Biochemist: The target is a tellurite resistance-like domain-containing protein from Alphaproteobacteria: MTTDLPDGIKPYKRTATFSEDTVPAGLLAEHSTKDGVWGLIRIEEGKLRYVVTDPRRASTEVLLTPECEPGVVEPTILHRVEPVGAVRFHVQFLRVADATPFADKDEGGAHDQR

The starting antibody Fv, numbered sequentially along each chain, is: VH: QVQLQESGPGLVKPSETLSLTCTVSGFSDSNQASHWVRQAPGKGLEWLGVIEPRGLRVYNTPFTSRLTISVDTSKNQFSLKLSSVTAADTAVYYCARGDYESIEHWGQGTLVTVSS VL: EIVLTQSPDFQSVTPKEKVTITCRASQSIETDLHWYQQKPDQSPKLLIKHASTLLSGIPSRFSGSGSGTDFTLTINSLEAEDAATYYCQQSFNYPFTFGQGTKLEIK

Structure prediction before any mutation:
Amino acid sequence: MTTDLPDGIKPYKRTATFSEDTVPAGLLAEHSTKDGVWGLIRIEEGKLRYVVTDPRRASTEVLLTPECEPGVVEPTILHRVEPVGAVRFHVQFLRVADATPFADKDEGGAHDQR
Amino acid sequence: QVQLQESGPGLVKPSETLSLTCTVSGFSDSNQASHWVRQAPGKGLEWLGVIEPRGLRVYNTPFTSRLTISVDTSKNQFSLKLSSVTAADTAVYYCARGDYESIEHWGQGTLVTVSS
Amino acid sequence: EIVLTQSPDFQSVTPKEKVTITCRASQSIETDLHWYQQKPDQSPKLLIKHASTLLSGIPSRFSGSGSGTDFTLTINSLEAEDAATYYCQQSFNYPFTFGQGTKLEIK
Repeated sequence: MTTDLPDGIKPYKRTATFSEDTVPAGLLAEHSTKDGVWGLIRIEEGKLRYVVTDPRRASTEVLLTPECEPGVVEPTILHRVEPVGAVRFHVQFLRVADATPFADKDEGGAHDQR
Repeated sequence: QVQLQESGPGLVKPSETLSLTCTVSGFSDSNQASHWVRQAPGKGLEWLGVIEPRGLRVYNTPFTSRLTISVDTSKNQFSLKLSSVTAADTAVYYCARGDYESIEHWGQGTLVTVSS
Repeated sequence: EIVLTQSPDFQSVTPKEKVTITCRASQSIETDLHWYQQKPDQSPKLLIKHASTLLSGIPSRFSGSGSGTDFTLTINSLEAEDAATYYCQQSFNYPFTFGQGTKLEIK
């Protein structure tokens, strides 16, 4: 099941484009975003497996391609990605416009669960 | 192939709301972004905003308080409402679609004149 | 917001000459720059994606190059039908922005 973004959500940062060779190791491992931080995983070329591993959600594994809707990263929900061969992708980070701003260094990294 | 057609009134009075609809035919995949772009007579292109899959709406900074972009998937349409218009809003309005980066498909454009 | 500045604003050109149009971004946009052609009374037409990728059906005399902040559109042997206004557009961040345009006319 895919989750739609909440009303009032706004983009604030986009990562560089990653390839199967440049994707940060933290994205390949189980990780999450901070509270209030949403992500969109957008595939430019190739295929990327998006795996939700958080026990608070149904376990899901979705193969993302340029032709499908982007993967939605919910705040705090544990997940990882796995390249399937050659791939190019990026992540768009978002937050609700009237939310308290978050520190930039907490965006999209493999930060510990708090 | 995707085809796009703008429709709506070509004349709008100052202080009223400009309202346009874009009808999409020939289908595109579900992973396309829908844009509004305008061009004042003799001037350059001005990006107004977008609605993306998953419902993300982004409006260009000068328009955040006046612009609403909405979608009606049952009619294959998306729309623009721009409130409190002035003569400065006179332009050709384009609806357009593309991937998350570039804008490949454009409507023919419709001139909207704001005049008393 | 990311400002794109094109040069020149206007150029009068003889057929068969090489034409170069530049686009400079106010910050690095990697290769997230796209080029459009707009002929009089027509909608814009996408020519080049991601700085250098020519779309299907676009004549091979068109090419693009650059990364970071400095980008170039080249028409290697101008034809009369290339008289148009050319725009760059960045997709690195929202809001998307266009350059102010470069108008090419035939001498």

Structural biologist: The structures, and every verdict on whether binding rises, falls or holds, are computed rather than measured.

Biochemist: Heavy R57T replaces a CDR-H2 arginine that only grazes target Ile9. How does this mutant stack up against the start?

Structural biologist: Far behind it in predicted binding, with no reliable placement on the target. So faint a contact doesn't explain so large a loss. The start remains the current lead.

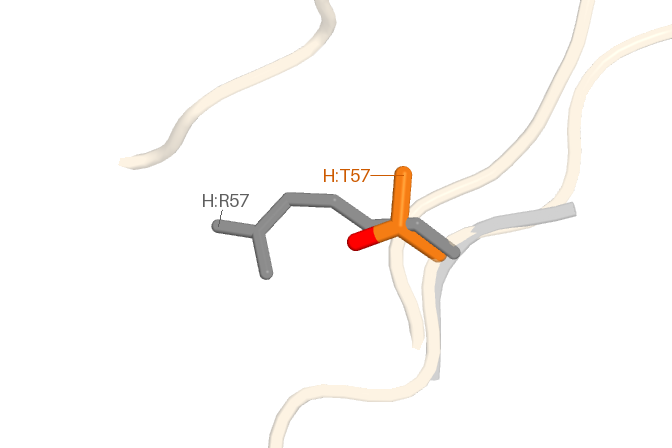
Heavy R57T, with no target residue near enough to draw; close-ups show the old side chain gray, the new one orange and target residues blue. The close-ups each come from a single predicted structure, whose polar contacts are dashed; the text goes by what most predictions agree on, which may be fewer bonds.

Biochemist: Heavy Asp29, in CDR-H1, lightly brushes target Glu67. Does D29I reduce affinity?

Structural biologist: Yes, predicted affinity falls sharply, and the bound arrangement becomes uncertain. Perhaps aspartate supports a loop shape that a branched, hydrophobic side chain disturbs.

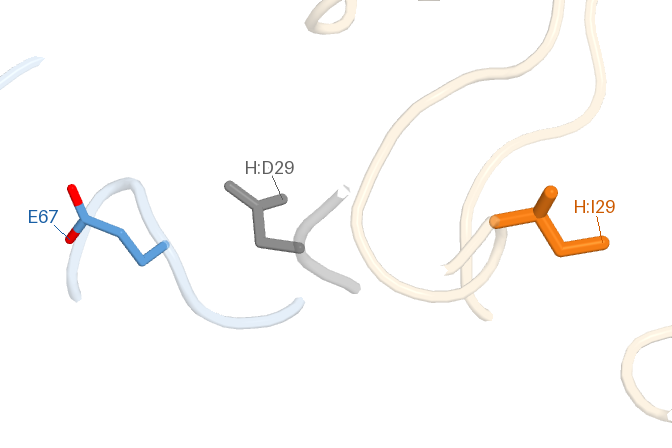
Heavy D29I, laid onto the earlier design's pose, beside target Glu67.

Biochemist: Heavy Leu56, in CDR-H2, rests against target Leu94. Is L56I harmful or helpful?

Structural biologist: Very harmful, by the prediction, which yields no trustworthy complex. Isoleucine is similarly hydrophobic but branches nearer the backbone, so shape probably matters here.

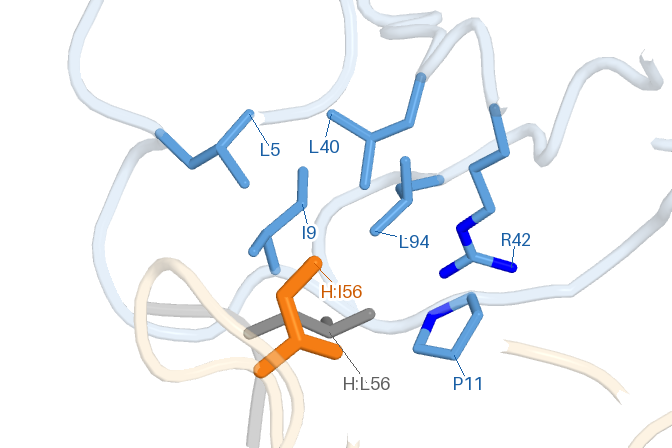
Heavy L56I among target Leu5, Ile9, Leu40 and Leu94.

Biochemist: Heavy Asn31, in CDR-H1, hydrogen-bonds to the target backbone at Pro66 and Cys68, and lies against Glu67 and Cys68. How would the binder fare with N31D?

Structural biologist: Likely far worse, with no dependable pose predicted. Aspartate lacks the amide that donates hydrogen bonds, and its charge may be unwelcome beside target Glu67.

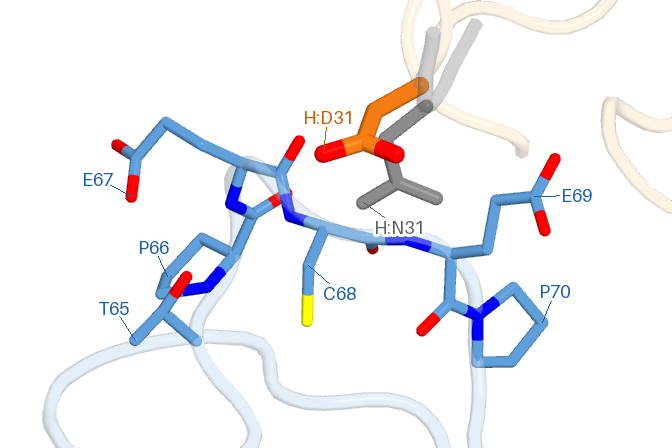
Heavy N31D, overlaid on the earlier pose, with target Pro66, Glu67 and Cys68.

Biochemist: Heavy Glu101, in CDR-H3, forms a salt bridge with target Arg14 and also sits near target Glu44. What does E101N do to binding strength?

Structural biologist: Predicted strength increases greatly, and this mutant becomes the current lead. Asparagine only skims those two residues. Relieving repulsion from target Glu44 seems to be worth more than the salt bridge given up.

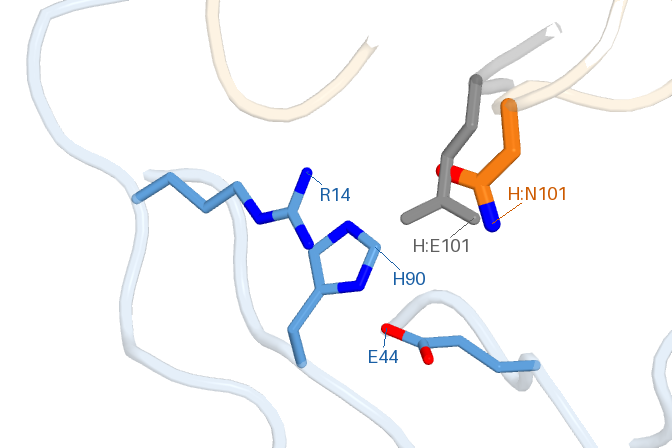
Heavy E101N near target Arg14, Glu44 and His90.

Biochemist: Light Asp32, in CDR-L1, makes a salt bridge with target Arg14. Does the D32H mutant bind more tightly than the current lead?

Structural biologist: No, modelled binding is essentially unchanged, so aspartate stays. Histidine hydrogen-bonds to target Thr17 instead. Light Ser91 loses its backbone hydrogen bond to target Arg14, while heavy Leu56 picks up target Ile9. The gains and losses plausibly cancel.

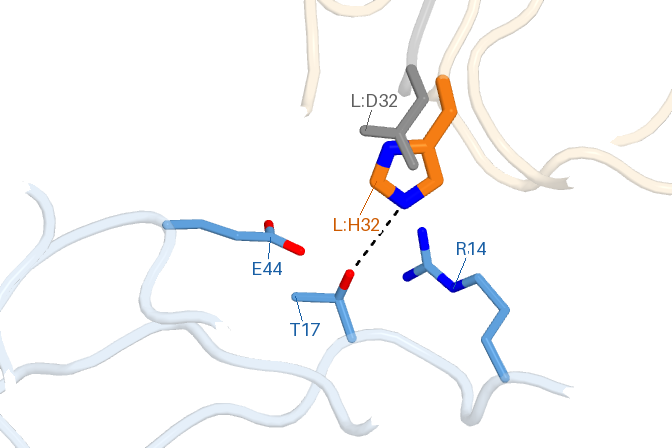
Light D32H with target Arg14, Thr17 and Glu44.

Biochemist: Light Phe92, in CDR-L3, hydrogen-bonds through its backbone to target Arg14. How does F92D compare with the current lead?

Structural biologist: It is predicted to fall far behind, without a convincing bound structure. An acid near arginine sounds attractive, but the existing bond comes from the main chain, which the aromatic ring may help position.

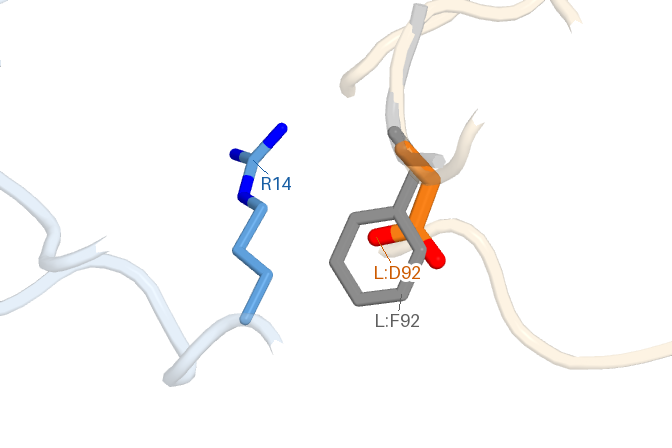
Light F92D, placed on the earlier pose, beside target Arg14.

Biochemist: Heavy Pro53, in CDR-H2, makes glancing contact with target Glu69 and Pro70. Does P53S lower affinity?

Structural biologist: Yes, computed affinity decreases. Serine settles against target Pro70, but heavy Asn31 loses its packing with target Glu67 and Cys68, and its hydrogen bond to the target Pro66 backbone passes to heavy Gln32. Proline's rigidity may help keep the neighbouring loop seated.

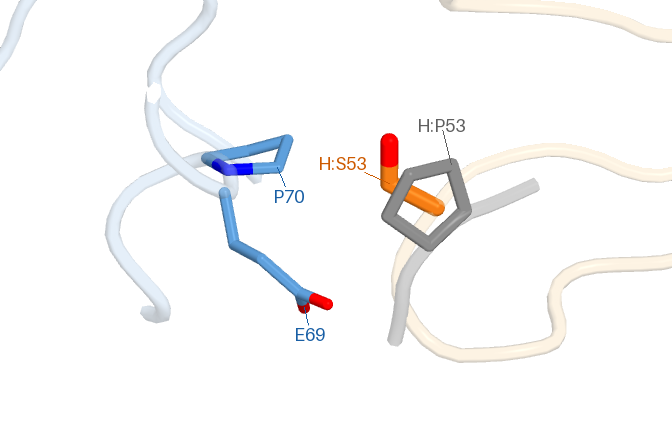
Heavy P53S next to target Glu69 and Pro70.

Biochemist: Is P53Y, at that same lightly engaged heavy-chain proline, helpful or harmful?

Structural biologist: Severely harmful, the prediction suggests. Tyrosine also meets target Pro70, but heavy Arg54 loses its hydrogen bond to that residue's backbone and its packing with target Leu40 and Glu69. New salt bridges, heavy Arg54 to target Asp4 and light Glu30 to target Arg14, apparently don't compensate. Both replacements seem to unsettle nearby contacts, and proline stays.

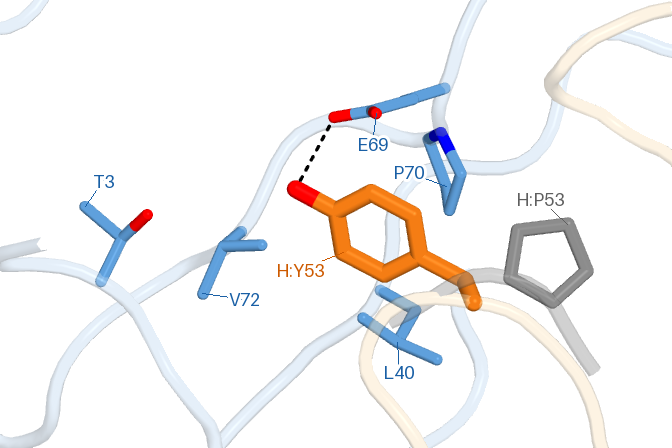
Heavy P53Y with target Leu40, Glu69, Pro70 and Val72.

Biochemist: Back at light Phe92, with its backbone bond to target Arg14, how would a binder carrying F92E fare?

Structural biologist: Much worse than the current lead, as modelled, and its position on the target is unresolved. A longer acid fails too, suggesting that the trouble is the missing ring or the added charge rather than reach.

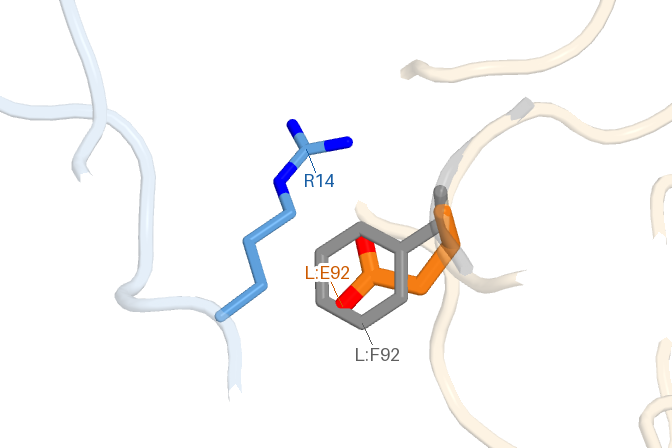
Light F92E, superimposed on the earlier pose, near target Arg14.

Biochemist: Heavy Arg54, in CDR-H2, lies against target Leu5, Leu40, Glu69, Pro70 and Val72, with a salt bridge to Glu69 and a hydrogen bond to the Pro70 backbone. What is the impact of R54F?

Structural biologist: Predicted binding strength is about the same, so arginine is retained. Phenylalanine gives up both polar links but still contacts target Leu5, Leu40 and Pro70. Target Arg14 gains a salt bridge with light Glu30 and contact with light Asn93, while losing its bond to light Ser91. Hydrophobic packing may be much of this position's job.

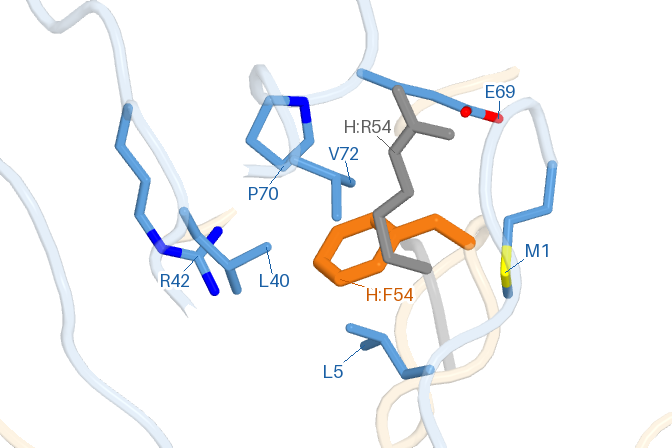
Heavy R54F among target Leu5, Leu40, Glu69 and Pro70.

Biochemist: Light Tyr94, in CDR-L3, just reaches target Pro11 and Arg42. Does Y94P tighten binding?

Structural biologist: No, binding is predicted to weaken. Proline grazes target Pro11, and the binder shifts. Heavy Ser30, Arg54 and Tyr100 gain contacts with target Glu67, Asp4 and Gln92 respectively, but heavy Asn31 loses much of its hold on target Pro66 through Cys68. Proline may reshape CDR-L3, with effects across the interface.

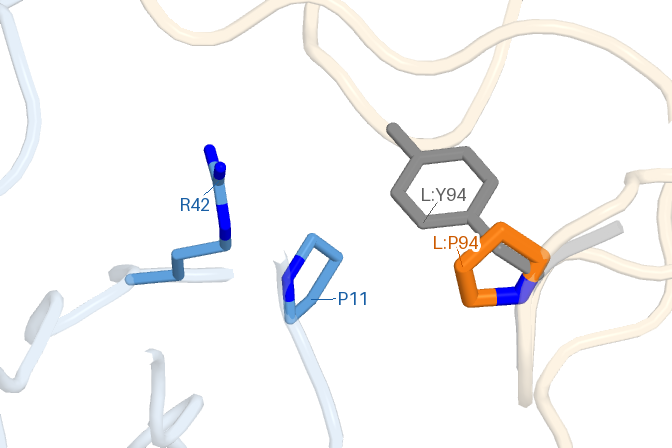
Light Y94P beside target Pro11 and Arg42.

Biochemist: Heavy Ser30, in CDR-H1, skims target Glu67, Cys68 and Glu69. Where does S30N stand against the current lead?

Structural biologist: Roughly level in the prediction, and it isn't kept. Asparagine merely brushes the two glutamates, so this polar exchange seems to add little.

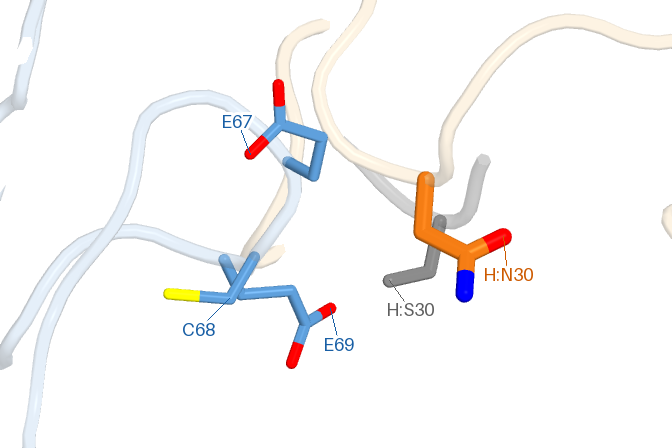
Heavy S30N with target Glu67, Cys68 and Glu69.

Biochemist: Light Thr31, in CDR-L1, has no consistent contact with the target. Does T31M cost affinity?

Structural biologist: No, computed affinity seems steady. Heavy Leu56 gains contact with target Ile9, but methionine itself finds no lasting partner, probably why little changes. Threonine stays.

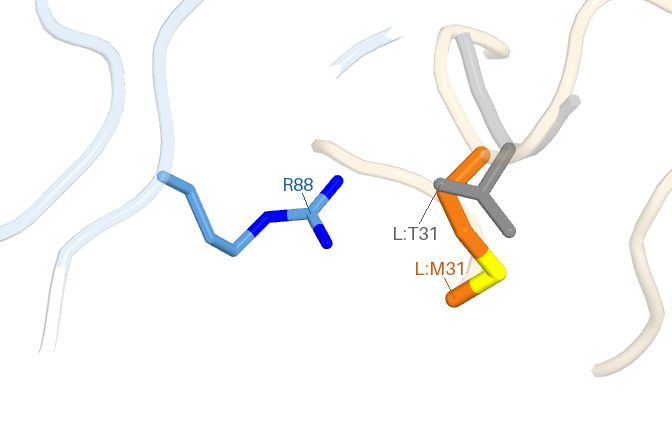
Light T31M with target Arg88.

Biochemist: Heavy L56D puts an acid where leucine leans on target Leu94. Does that help or hurt?

Structural biologist: It is predicted to hurt badly, leaving no credible pose. Burying a charge against a hydrophobic surface is costly. Together with L56I, this suggests the site needs both leucine's nonpolar character and its shape.

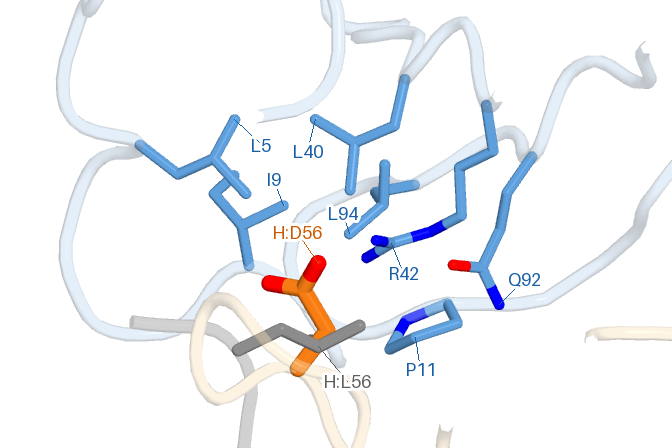
Heavy L56D among target Ile9, Leu40, Arg42 and Leu94.

Biochemist: Light F92Y adds a hydroxyl to the phenylalanine whose backbone bonds to target Arg14. How would that mutant fare?

Structural biologist: Likely better, by the prediction, and it becomes the current lead. Tyrosine lies against target Arg14, which also gains a salt bridge with light Glu30. Light Ser91 loses its bond to that arginine, and heavy Arg54 leaves target Leu40. Unlike the two acids, tyrosine preserves a ring, which probably offers the arginine a good packing surface.

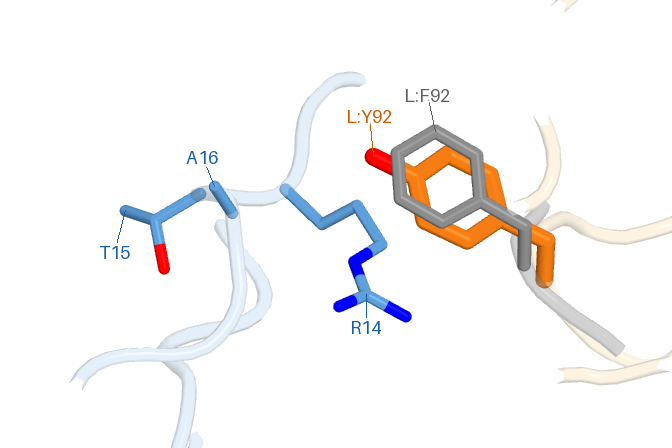
Light F92Y alongside target Arg14, Thr15 and Ala16.

Biochemist: Heavy Asp99, in CDR-H3, makes no sustained target contact. How does D99R affect binding strength?

Structural biologist: Modelled strength increases, making this the current lead. Arginine reaches target Pro66 and Glu67 and forms a salt bridge with the latter, whose backbone also gains a hydrogen bond with heavy Ser30. A long, positive side chain seems to suit this acidic loop better than a short, negative one.

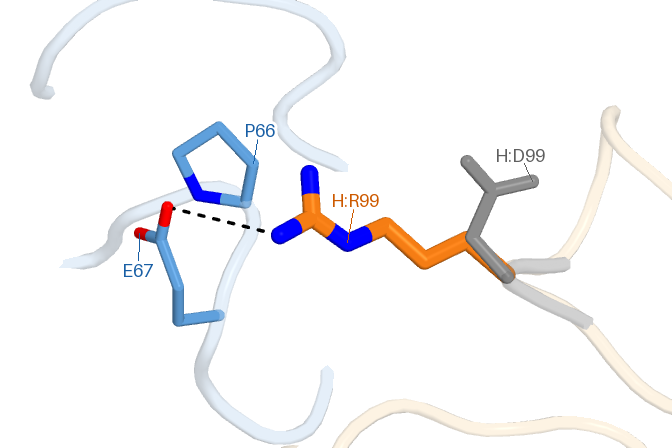
Heavy D99R beside target Pro66 and Glu67.

Biochemist: Light Glu30, in CDR-L1, pairs with target Arg14, rests on target Ala16, and hydrogen-bonds to the side chain and backbone of target Thr17. Does E30H bind more tightly?

Structural biologist: No, predicted binding is weaker, so glutamate stays. Histidine keeps only a faint contact with target Ala16. Heavy Arg54 trades its packing with target Thr2 and backbone bond with Leu5 for contact with Leu40, and heavy Arg99 bonds to the target Pro66 backbone. Losing glutamate's salt bridge and hydrogen bonds probably dominates.

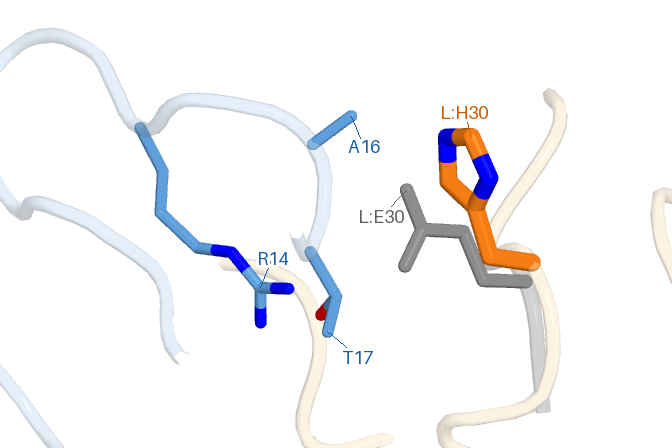
Light E30H with target Arg14, Ala16 and Thr17.

Biochemist: Which design ranks highest overall?

Structural biologist: The one carrying heavy E101N, light F92Y and heavy D99R, predicted to bind far better than the start, with a confidently modelled interface: VH: QVQLQESGPGLVKPSETLSLTCTVSGFSDSNQASHWVRQAPGKGLEWLGVIEPRGLRVYNTPFTSRLTISVDTSKNQFSLKLSSVTAADTAVYYCARGRYNSIEHWGQGTLVTVSS VL: EIVLTQSPDFQSVTPKEKVTITCRASQSIETDLHWYQQKPDQSPKLLIKHASTLLSGIPSRFSGSGSGTDFTLTINSLEAEDAATYYCQQSYNYPFTFGQGTKLEIK

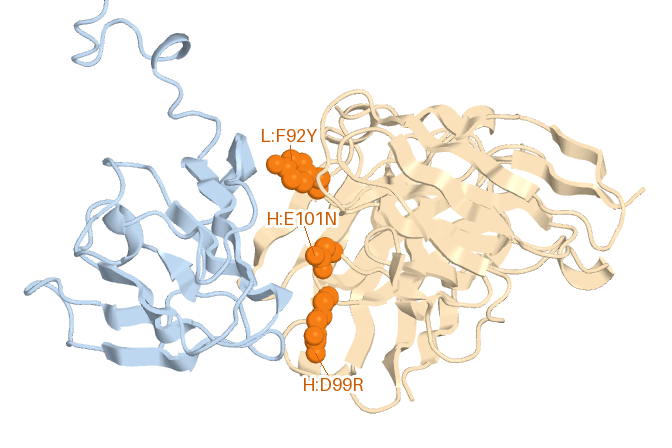
The whole final complex, with the target pale blue, the binder pale orange and side chains that differ from the start as orange spheres.

Biochemist: So what does this target want from a binder?

Structural biologist: Along the target's acidic loop, Pro66 to Pro70, the predictions favor a hydrogen-bonding amide at heavy 31, a long positive side chain at heavy 99 and proline at heavy 53. On the hydrophobic surface, they favor leucine at heavy 56, against target Ile9 and Leu94, and a large residue at heavy 54, where arginine and phenylalanine fare alike.

Around target Arg14, they favor glutamate at light 30, an aromatic ring at light 92, preferably tyrosine, and neutral asparagine at heavy 101. Light 32 accepts aspartate or histidine. Heavy Glu52 and Tyr100 engage target Arg42, though no mutant tests their worth.

The predictions argue against acids at heavy 31, 56, 99 and 101 or light 92, isoleucine at heavy 56, and proline at light 94. They also favor keeping heavy Asp29 and Arg57: a residue that scarcely meets the target can still be costly to replace.